A minibinder against a cyanobacterial acyl-CoA thioesterase

We begin with a 64-residue minibinder that lays one strand along a strand of its target, an acyl-CoA thioesterase from Cyanophyceae, and rests a helix on the neighbouring surface.

Here is the target: MTPFTAQIRVRHYEMDALGHVNNAVYQHYLEHAAIEHLENLGFTLDRYRELGGVFVMRRIEIDYLRSAAAGDRLEISTWIEQMRGPRAVRRYEIRSNGSDEILLKAEALWVWVEIVTMRPRAIPTEIIDVFKAQFPE

And here is the starting binder: SKKTLRIIVEIFELDDGYKIELSANTGDEAIYYYPFETPPSTVPEDFFEKLGEFFTKNQYFNRN

Predicted structure:
């Protein structure tokens, strides 16, 4: 399955006192990449409302392996690894542009909940089928 | 490795709201409670501020 990839340039105001990207800023990069991935596939908030549900995050694990600094160009790769019932597992990797070396890995658990009740429900087949249609090389 | 930092964020639904647990492999933990009227698909409004405080506390741990 081919990951979705987004590009971000690290900005100076994102640095900590030691000249490295603040660890919390990486969370914003991950969210940005996931949102772009879903929008590229046609999943907007309006679409979720039409399906009667939304994804809520229940857990994210983030491994910070190496730091980035201002001016770095980052490639954020993200994909859905698994969907079972109401649960979806999304993975992320961040690299410097043109490098094979991974700066950060993350795994997020999302749960589809029905908006009216806020109870977990099976992910609609319309969503599952879109992700199944993506093919690895 | 002393250069690797792992942070885990967990969100639990309670009878009257949400509990958010933050933990790091440094040994630090934080727990936050939010009422139901805050939960969309997104985190509570001040979550990123709290997360930022937790990350800042742990940013330099492995450098001592």
């Amino acid at each position: 399955m081919t990951p979705f990839t987004a590009q971000i340039r690290v900005r100076h105001y994102e640095m900590d006192a030691l000249g490295h990207v603040n660890n919390a800023v990486y969370q914003h990069y991950l969210e940005h990449a996931a949102i772009e991935h879903l929008e590229n596939l046609g999943f907007t908030l309006d679409r979720y409302r039409e399906l009667g549900g939304v994804f809520v995050m229940r857990r994210i694990e983030i491994d910070y392996l190496r730091s980035a600094a201002a001016g770095d160009r980052l490639e954020i790769s993200t994909w859905i690894e698994q969907m079972r019932g109401p649960r979806a597992v999304r993975r992320y990797e961040i690299r410097s542009n043109g490098s094979d070396e991974i700066l950060l890995k993350a795994e997020a658990l999302w749960v589809w909940v029905e908006i009216v009740t806020m109870r977990p429900r099976a992910i609609p087949t319309e969503i599952i089928d879109v992700f199944k249609a993506q093919f690895p090389e | 490795s002393k250069k690797t930092l792992r942070i885990i964020v967990e969100i639990f639904e309670l009878d009257d709201g949400y509990k958010i647990e933050l933990s790091a492999n440094t040994g630090d933990e934080a727990i936050y409670y939010y009422p139901f009227e805050t939960p969309p698909s997104t985190v509570p409004e001040d979550f990123f501020e709290k997360l930022g405080e937790f990350f800042t506390k742990n940013q330099y741990f492995n450098r001592n």

The binder's Leu5, Ile7, Val9 and Ile11 form backbone hydrogen bonds with the target's Tyr64, Ile62, Ile60 and Arg58, respectively, and salt bridges flank this pairing. From the binder's helix, Phe48, Leu51 and Phe55 reach the target helix around Ala24 and Gln27.

Each step makes one or more swaps in the template, our best design so far, and is judged against it. Every gain, loss or lack of change, like every structure, is computed rather than measured.

1. We start with I11L. The binder's Ile11 lies against target Met57 and Arg58, bonding to the latter's backbone. The swap is predicted to be severely damaging, and the template stays. The variant cannot be placed reliably on the target, which suggests that this starting interface is sensitive even to a change in side-chain branching.

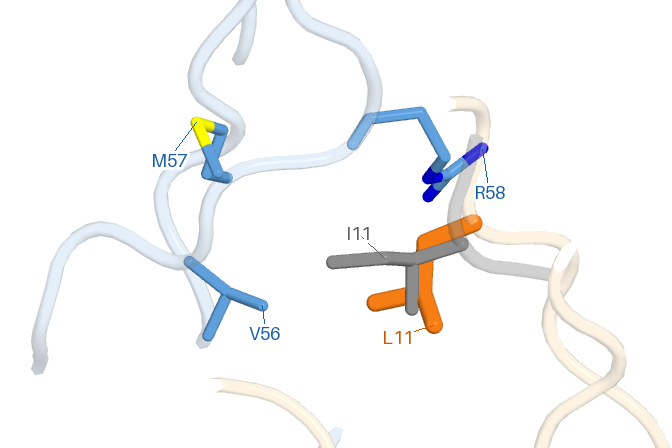
I11L beside target Val56, Met57 and Arg58, with the old side chain gray, the new one orange and target residues blue. In every panel, a dashed line is a polar contact in that particular model; the discussion ignores those that don't recur across predictions.

2. Next, I11L/P44Y pairs that swap with one at the binder's Pro44, a helix residue with no lasting target contact. The modelled interaction gets much stronger, and both swaps enter the template. Tyr44 nestles against target Val56, Arg58 and Met118 and hydrogen-bonds to Arg58, while Leu11 keeps the strand pairing. The binder shifts, bringing its Phe47 onto target Met57, Arg58 and Arg59. Since I11L alone fares badly, the gain points to tyrosine, whose ring probably fills space beyond proline's reach.

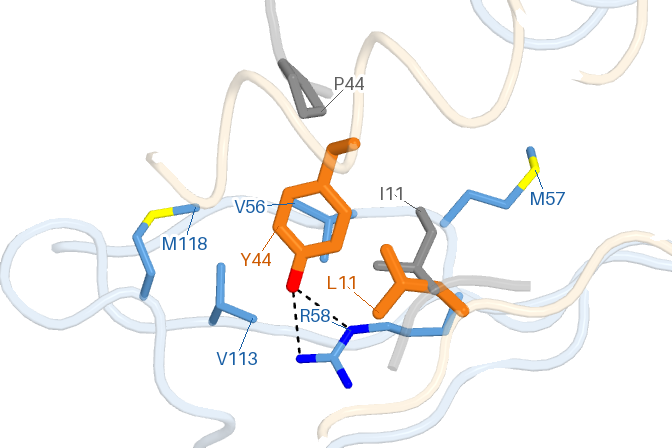
I11L/P44Y with target Val56, Met57, Arg58, Val113 and Met118.

3. F48N replaces a binder ring that leans on target Gln27 and Met57. It is predicted to be tolerated, with no gain to carry forward. Asn48 only grazes Met57, but the binder's Phe55 picks up target Gln27 and Ile62, which may compensate.

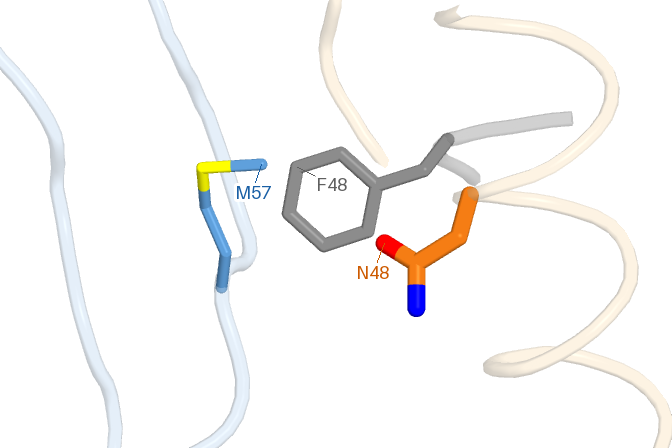
F48N near target Met57, with the old binder laid onto the new pose.

4. On the strand, the binder's Arg6 forms a salt bridge with target Asp63, and we try R6N. This variant underperforms badly in silico and is dropped. No dependable bound arrangement emerges. A short, neutral asparagine cannot replace the charge pair, which likely helps hold the strands in register.

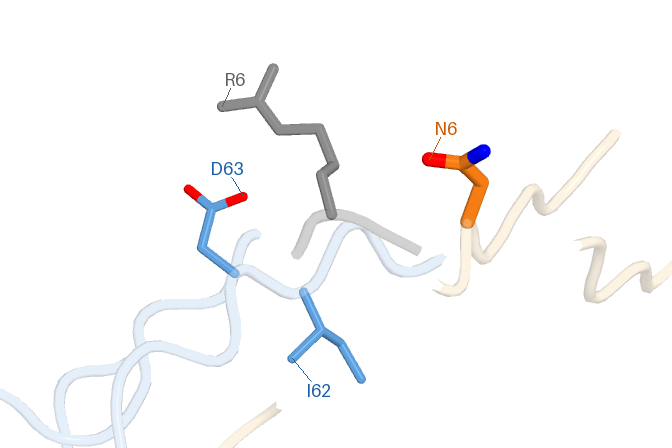
R6N laid onto the earlier design's pose, beside target Ile62 and Asp63.

5. E13D shortens the binder's Glu13, which lies along target Arg58 and pairs with its charge. The change is computed to be highly unfavorable, so glutamate stays. The binder's placement becomes uncertain; because the charge is preserved, the cause may be aspartate's shorter reach or its poorer fit in a strand.

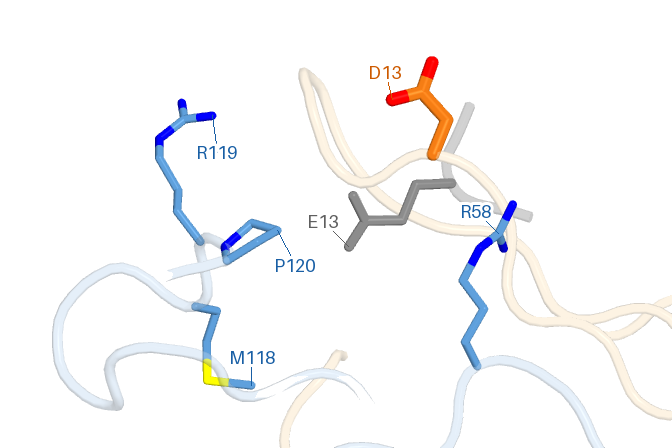
E13D with target Arg58, Met118, Arg119 and Pro120.

6. Now take F36K, in a binder loop where Phe36 makes no consistent contact with the target. The swap is predicted to be advantageous and joins the template. Lys36 also stays off the target. Elsewhere, binder Leu51 gains target Ile60 and binder Phe55 gains target Tyr26 and Ile62, while some contacts lapse, including Glu13's salt bridge to target Arg58. Any effect seems indirect, and the contacts do not explain it.

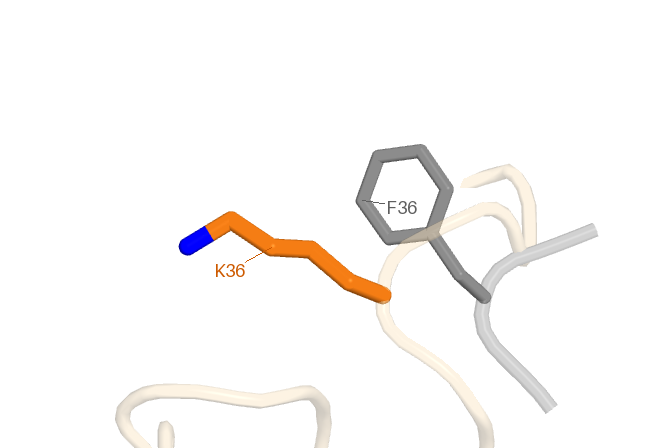
F36K, with no target residue close enough to be drawn.

7. V9A trims the binder's Val9, which meets target Ile60 through both side chain and backbone. The modelled interaction holds level, and we keep valine. Ala9 retains the backbone hydrogen bond and gives up the packing, so the backbone may be what matters most here.

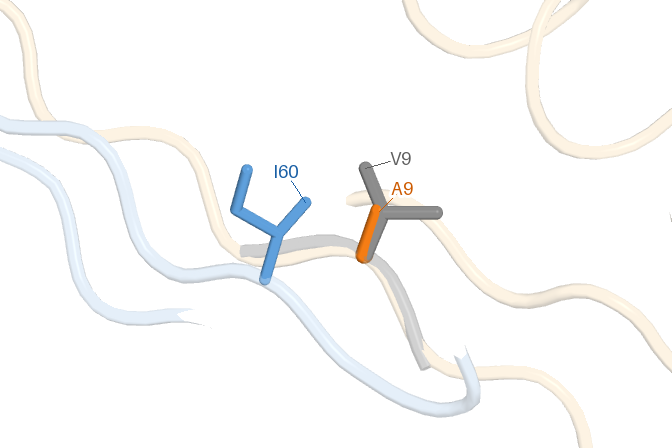
V9A opposite target Ile60.

8. With V9Y, that same valine against target Ile60 becomes a large aromatic residue. This is expected to reduce affinity sharply, and we leave it behind. Tyr9 keeps the backbone bond and touches target Arg59 and Ile60, but the binder's Phe47 loses target Arg58 and Arg59. The ring plausibly crowds out a useful helix contact.

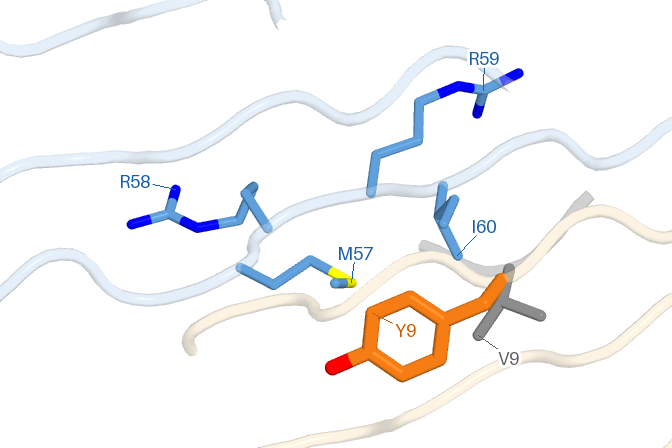
V9Y among target Met57, Arg58, Arg59 and Ile60.

9. L11D/Q59S changes strand and helix together. Binder Leu11 pairs with and rests on target Arg58; binder Gln59 hydrogen-bonds to target Asp16 and the backbone of Val21 and Asn23. The pair is computed to be strongly unfavorable and is discarded. Asp11 still contacts Arg58, whereas Ser59 only brushes Asp16 and Asn23. Serine may be too short for those bonds, or aspartate may unsettle the strand; this step cannot separate the two.

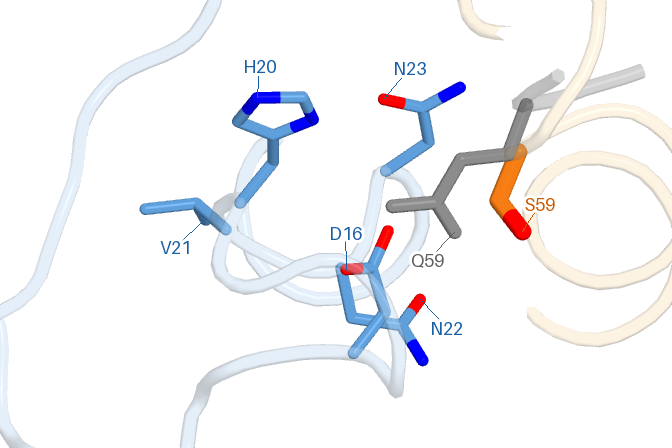
Q59S with target Asp16, His20, Val21, Asn22 and Asn23.

10. L5P alters the binder's Leu5, which sits against target Tyr64 and bonds to its backbone. The modelled interaction gets weaker, so leucine remains. Pro5 preserves both kinds of contact, yet binder Phe55 and Thr56 lose hydrogen bonds to target Asn23 and Ala24. Proline's rigid ring may disturb how strand and helix sit together.

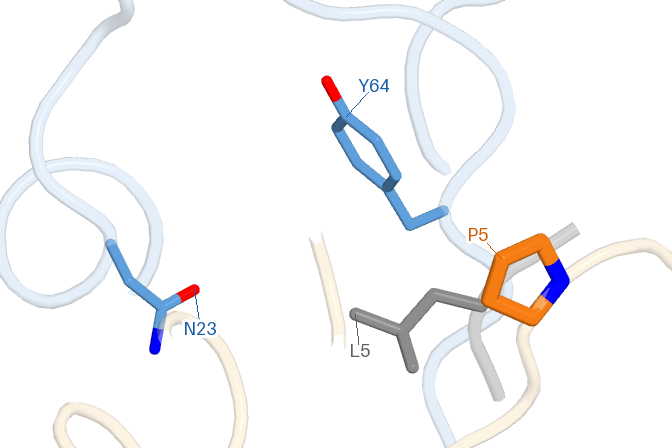
L5P beside target Asn23 and Tyr64.

11. Near the binder's tail, Arg63 touches and hydrogen-bonds to target His20, and the swap is R63Q. Its computed effect is neutral, leaving the template as it is. Gln63 finds no regular partner on the target, so the arginine's contact probably contributes little.

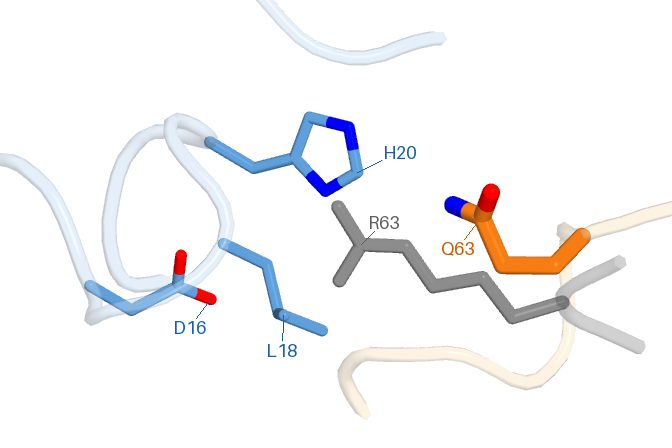
R63Q near target Asp16, Leu18 and His20.

12. F55A removes a binder ring that contacts target Asn23, Tyr26, Ile62, Tyr64 and Leu104. The variant outperforms the template in silico and takes its place. Ala55 touches only Asn23, while binder Arg6, Ile7 and Leu51 gain packing against target Asp63, Tyr64 and Ile62, respectively. Perhaps the smaller residue lets its neighbours settle better: a side chain can touch a great deal without fitting well.

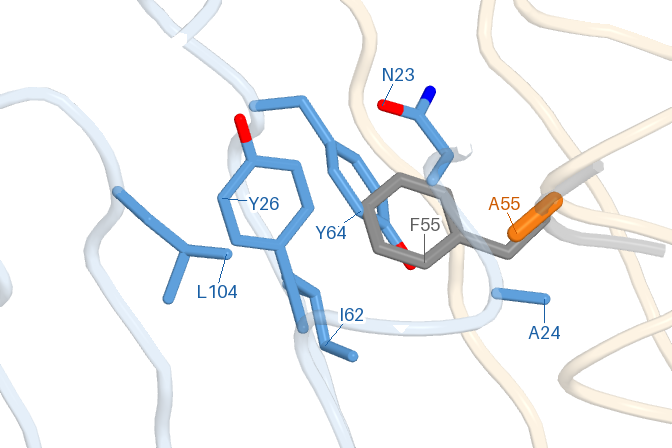
F55A with target Asn23, Ala24, Tyr26, Ile62, Tyr64 and Leu104.

13. The binder's Pro40 rests on target Met118, and P40R puts a long, charged side chain there. Predicted affinity hardly moves, and proline stays. Arg40 reaches target Met118 and Arg119, but repulsion between the arginines may cancel the added contact.

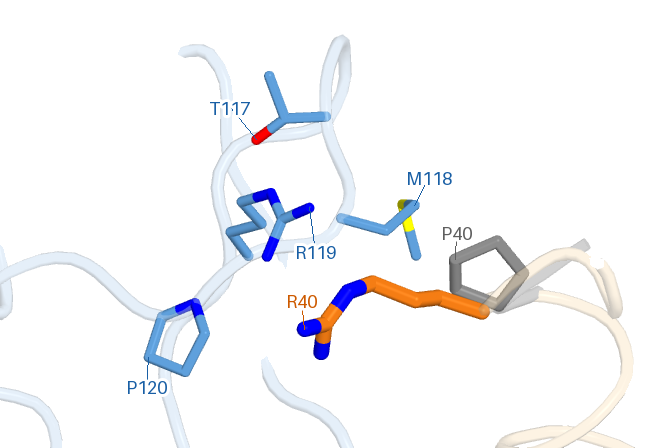
P40R beside target Thr117, Met118, Arg119 and Pro120.

14. L5I returns us to the binder leucine paired with target Tyr64. The swap is predicted to be tolerated and is not adopted. Ile5 keeps the backbone bond and the packing, as we might expect of a similarly sized hydrophobic residue that suits strands.

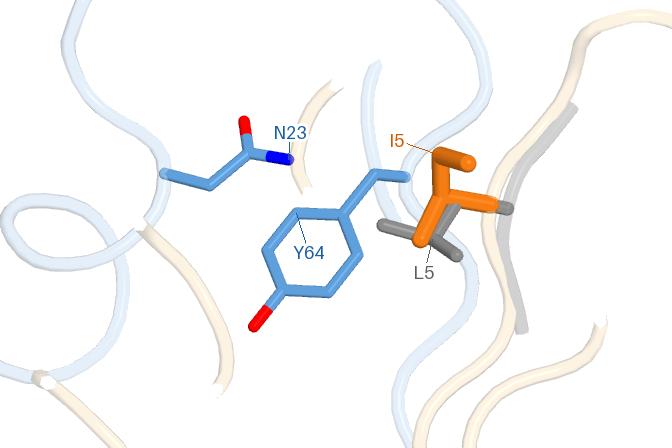
L5I next to target Asn23 and Tyr64.

15. In F48A we cut back the binder's Phe48, which now touches target Met57 and bonds through its backbone to target Gln27. The variant performs on a par with the template in silico, so we keep the template. Ala48 holds the hydrogen bond and loses Met57. As with asparagine, the ring appears dispensable.

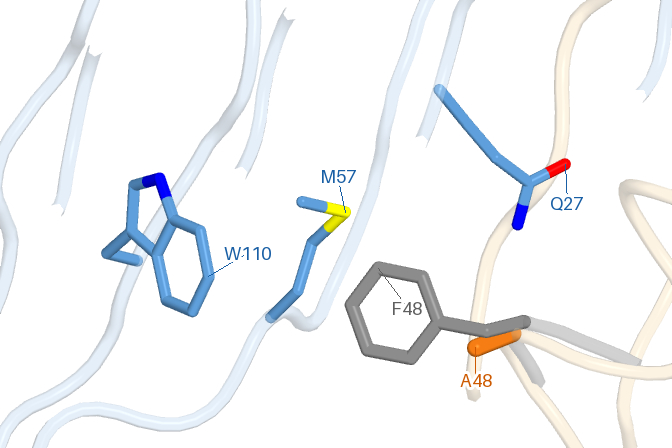
F48A with target Gln27, Met57 and Trp110.

16. L51V shortens the binder's Leu51, which lies against target Gln27 and Ile62. Little change in affinity is expected, and leucine is retained. Val51 keeps Gln27 and trades Ile62 for target Ile60, apparently exchanging one hydrophobic contact for a comparable one.

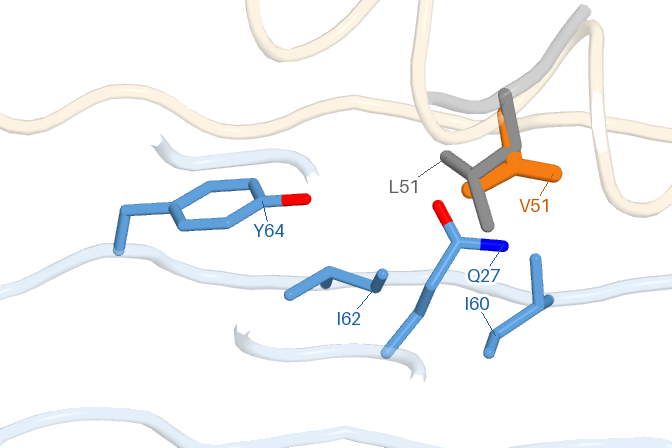
L51V among target Gln27, Ile60, Ile62 and Tyr64.

17. V9E puts an acid in place of the binder valine facing target Ile60. The swap is predicted to be very damaging and is set aside. There is no trustworthy bound structure to inspect, but burying a charge beside isoleucine would likely be costly.

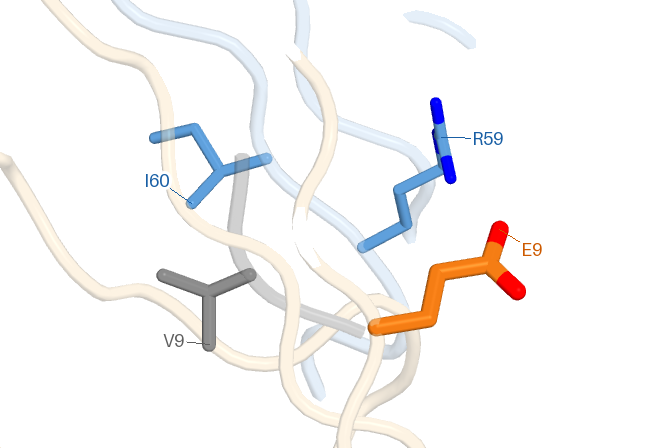
V9E laid onto the earlier design's pose, with target Arg59 and Ile60.

The best design overall is the template from step 12. It carries I11L/F36K/P44Y/F55A and far outperforms the start in silico, with a confidently predicted interface.

Its sequence is: SKKTLRIIVELFELDDGYKIELSANTGDEAIYYYPKETPPSTVYEDFFEKLGEFATKNQYFNRN

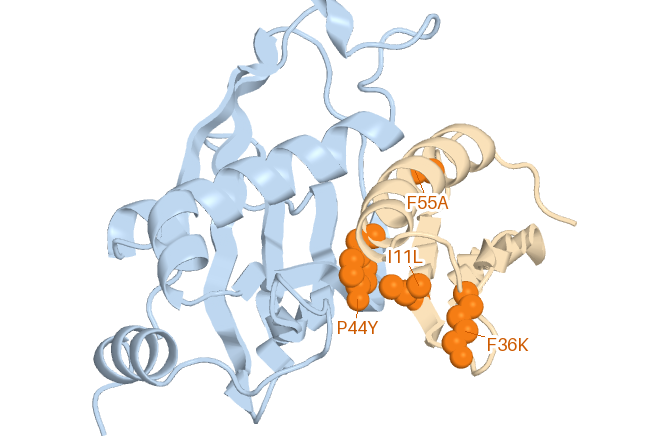
The whole final complex, with the target pale blue, the binder pale orange and the side chains changed by I11L/F36K/P44Y/F55A as orange spheres.

So what does this target want? The predictions favor a binder strand paired with the target from Arg58 to Tyr64. On that binder strand, they favor leucine or isoleucine at 5, arginine at 6 facing target Glu61 and Asp63, and a small nonpolar residue at 9. Glutamate is preferred to aspartate at 13, although its salt bridge comes and goes.

On the binder's helix, they favor tyrosine at 44 against target Val56 and Met118, and alanine over phenylalanine at 55. Binder Phe47 covers target Met57 to Ile60, while binder Thr56, Gln59 and Tyr60 hydrogen-bond to the target between Asp16 and Asn23, though none of these is tested alone. Binder positions 40, 48, 51 and 63 accept the alternatives tried, and lysine is favored at 36, away from the interface.

The predictions argue against proline at binder position 5, losing the arginine at 6, bulk or negative charge at 9, leucine at 11 without Tyr44, and Asp11 combined with Ser59.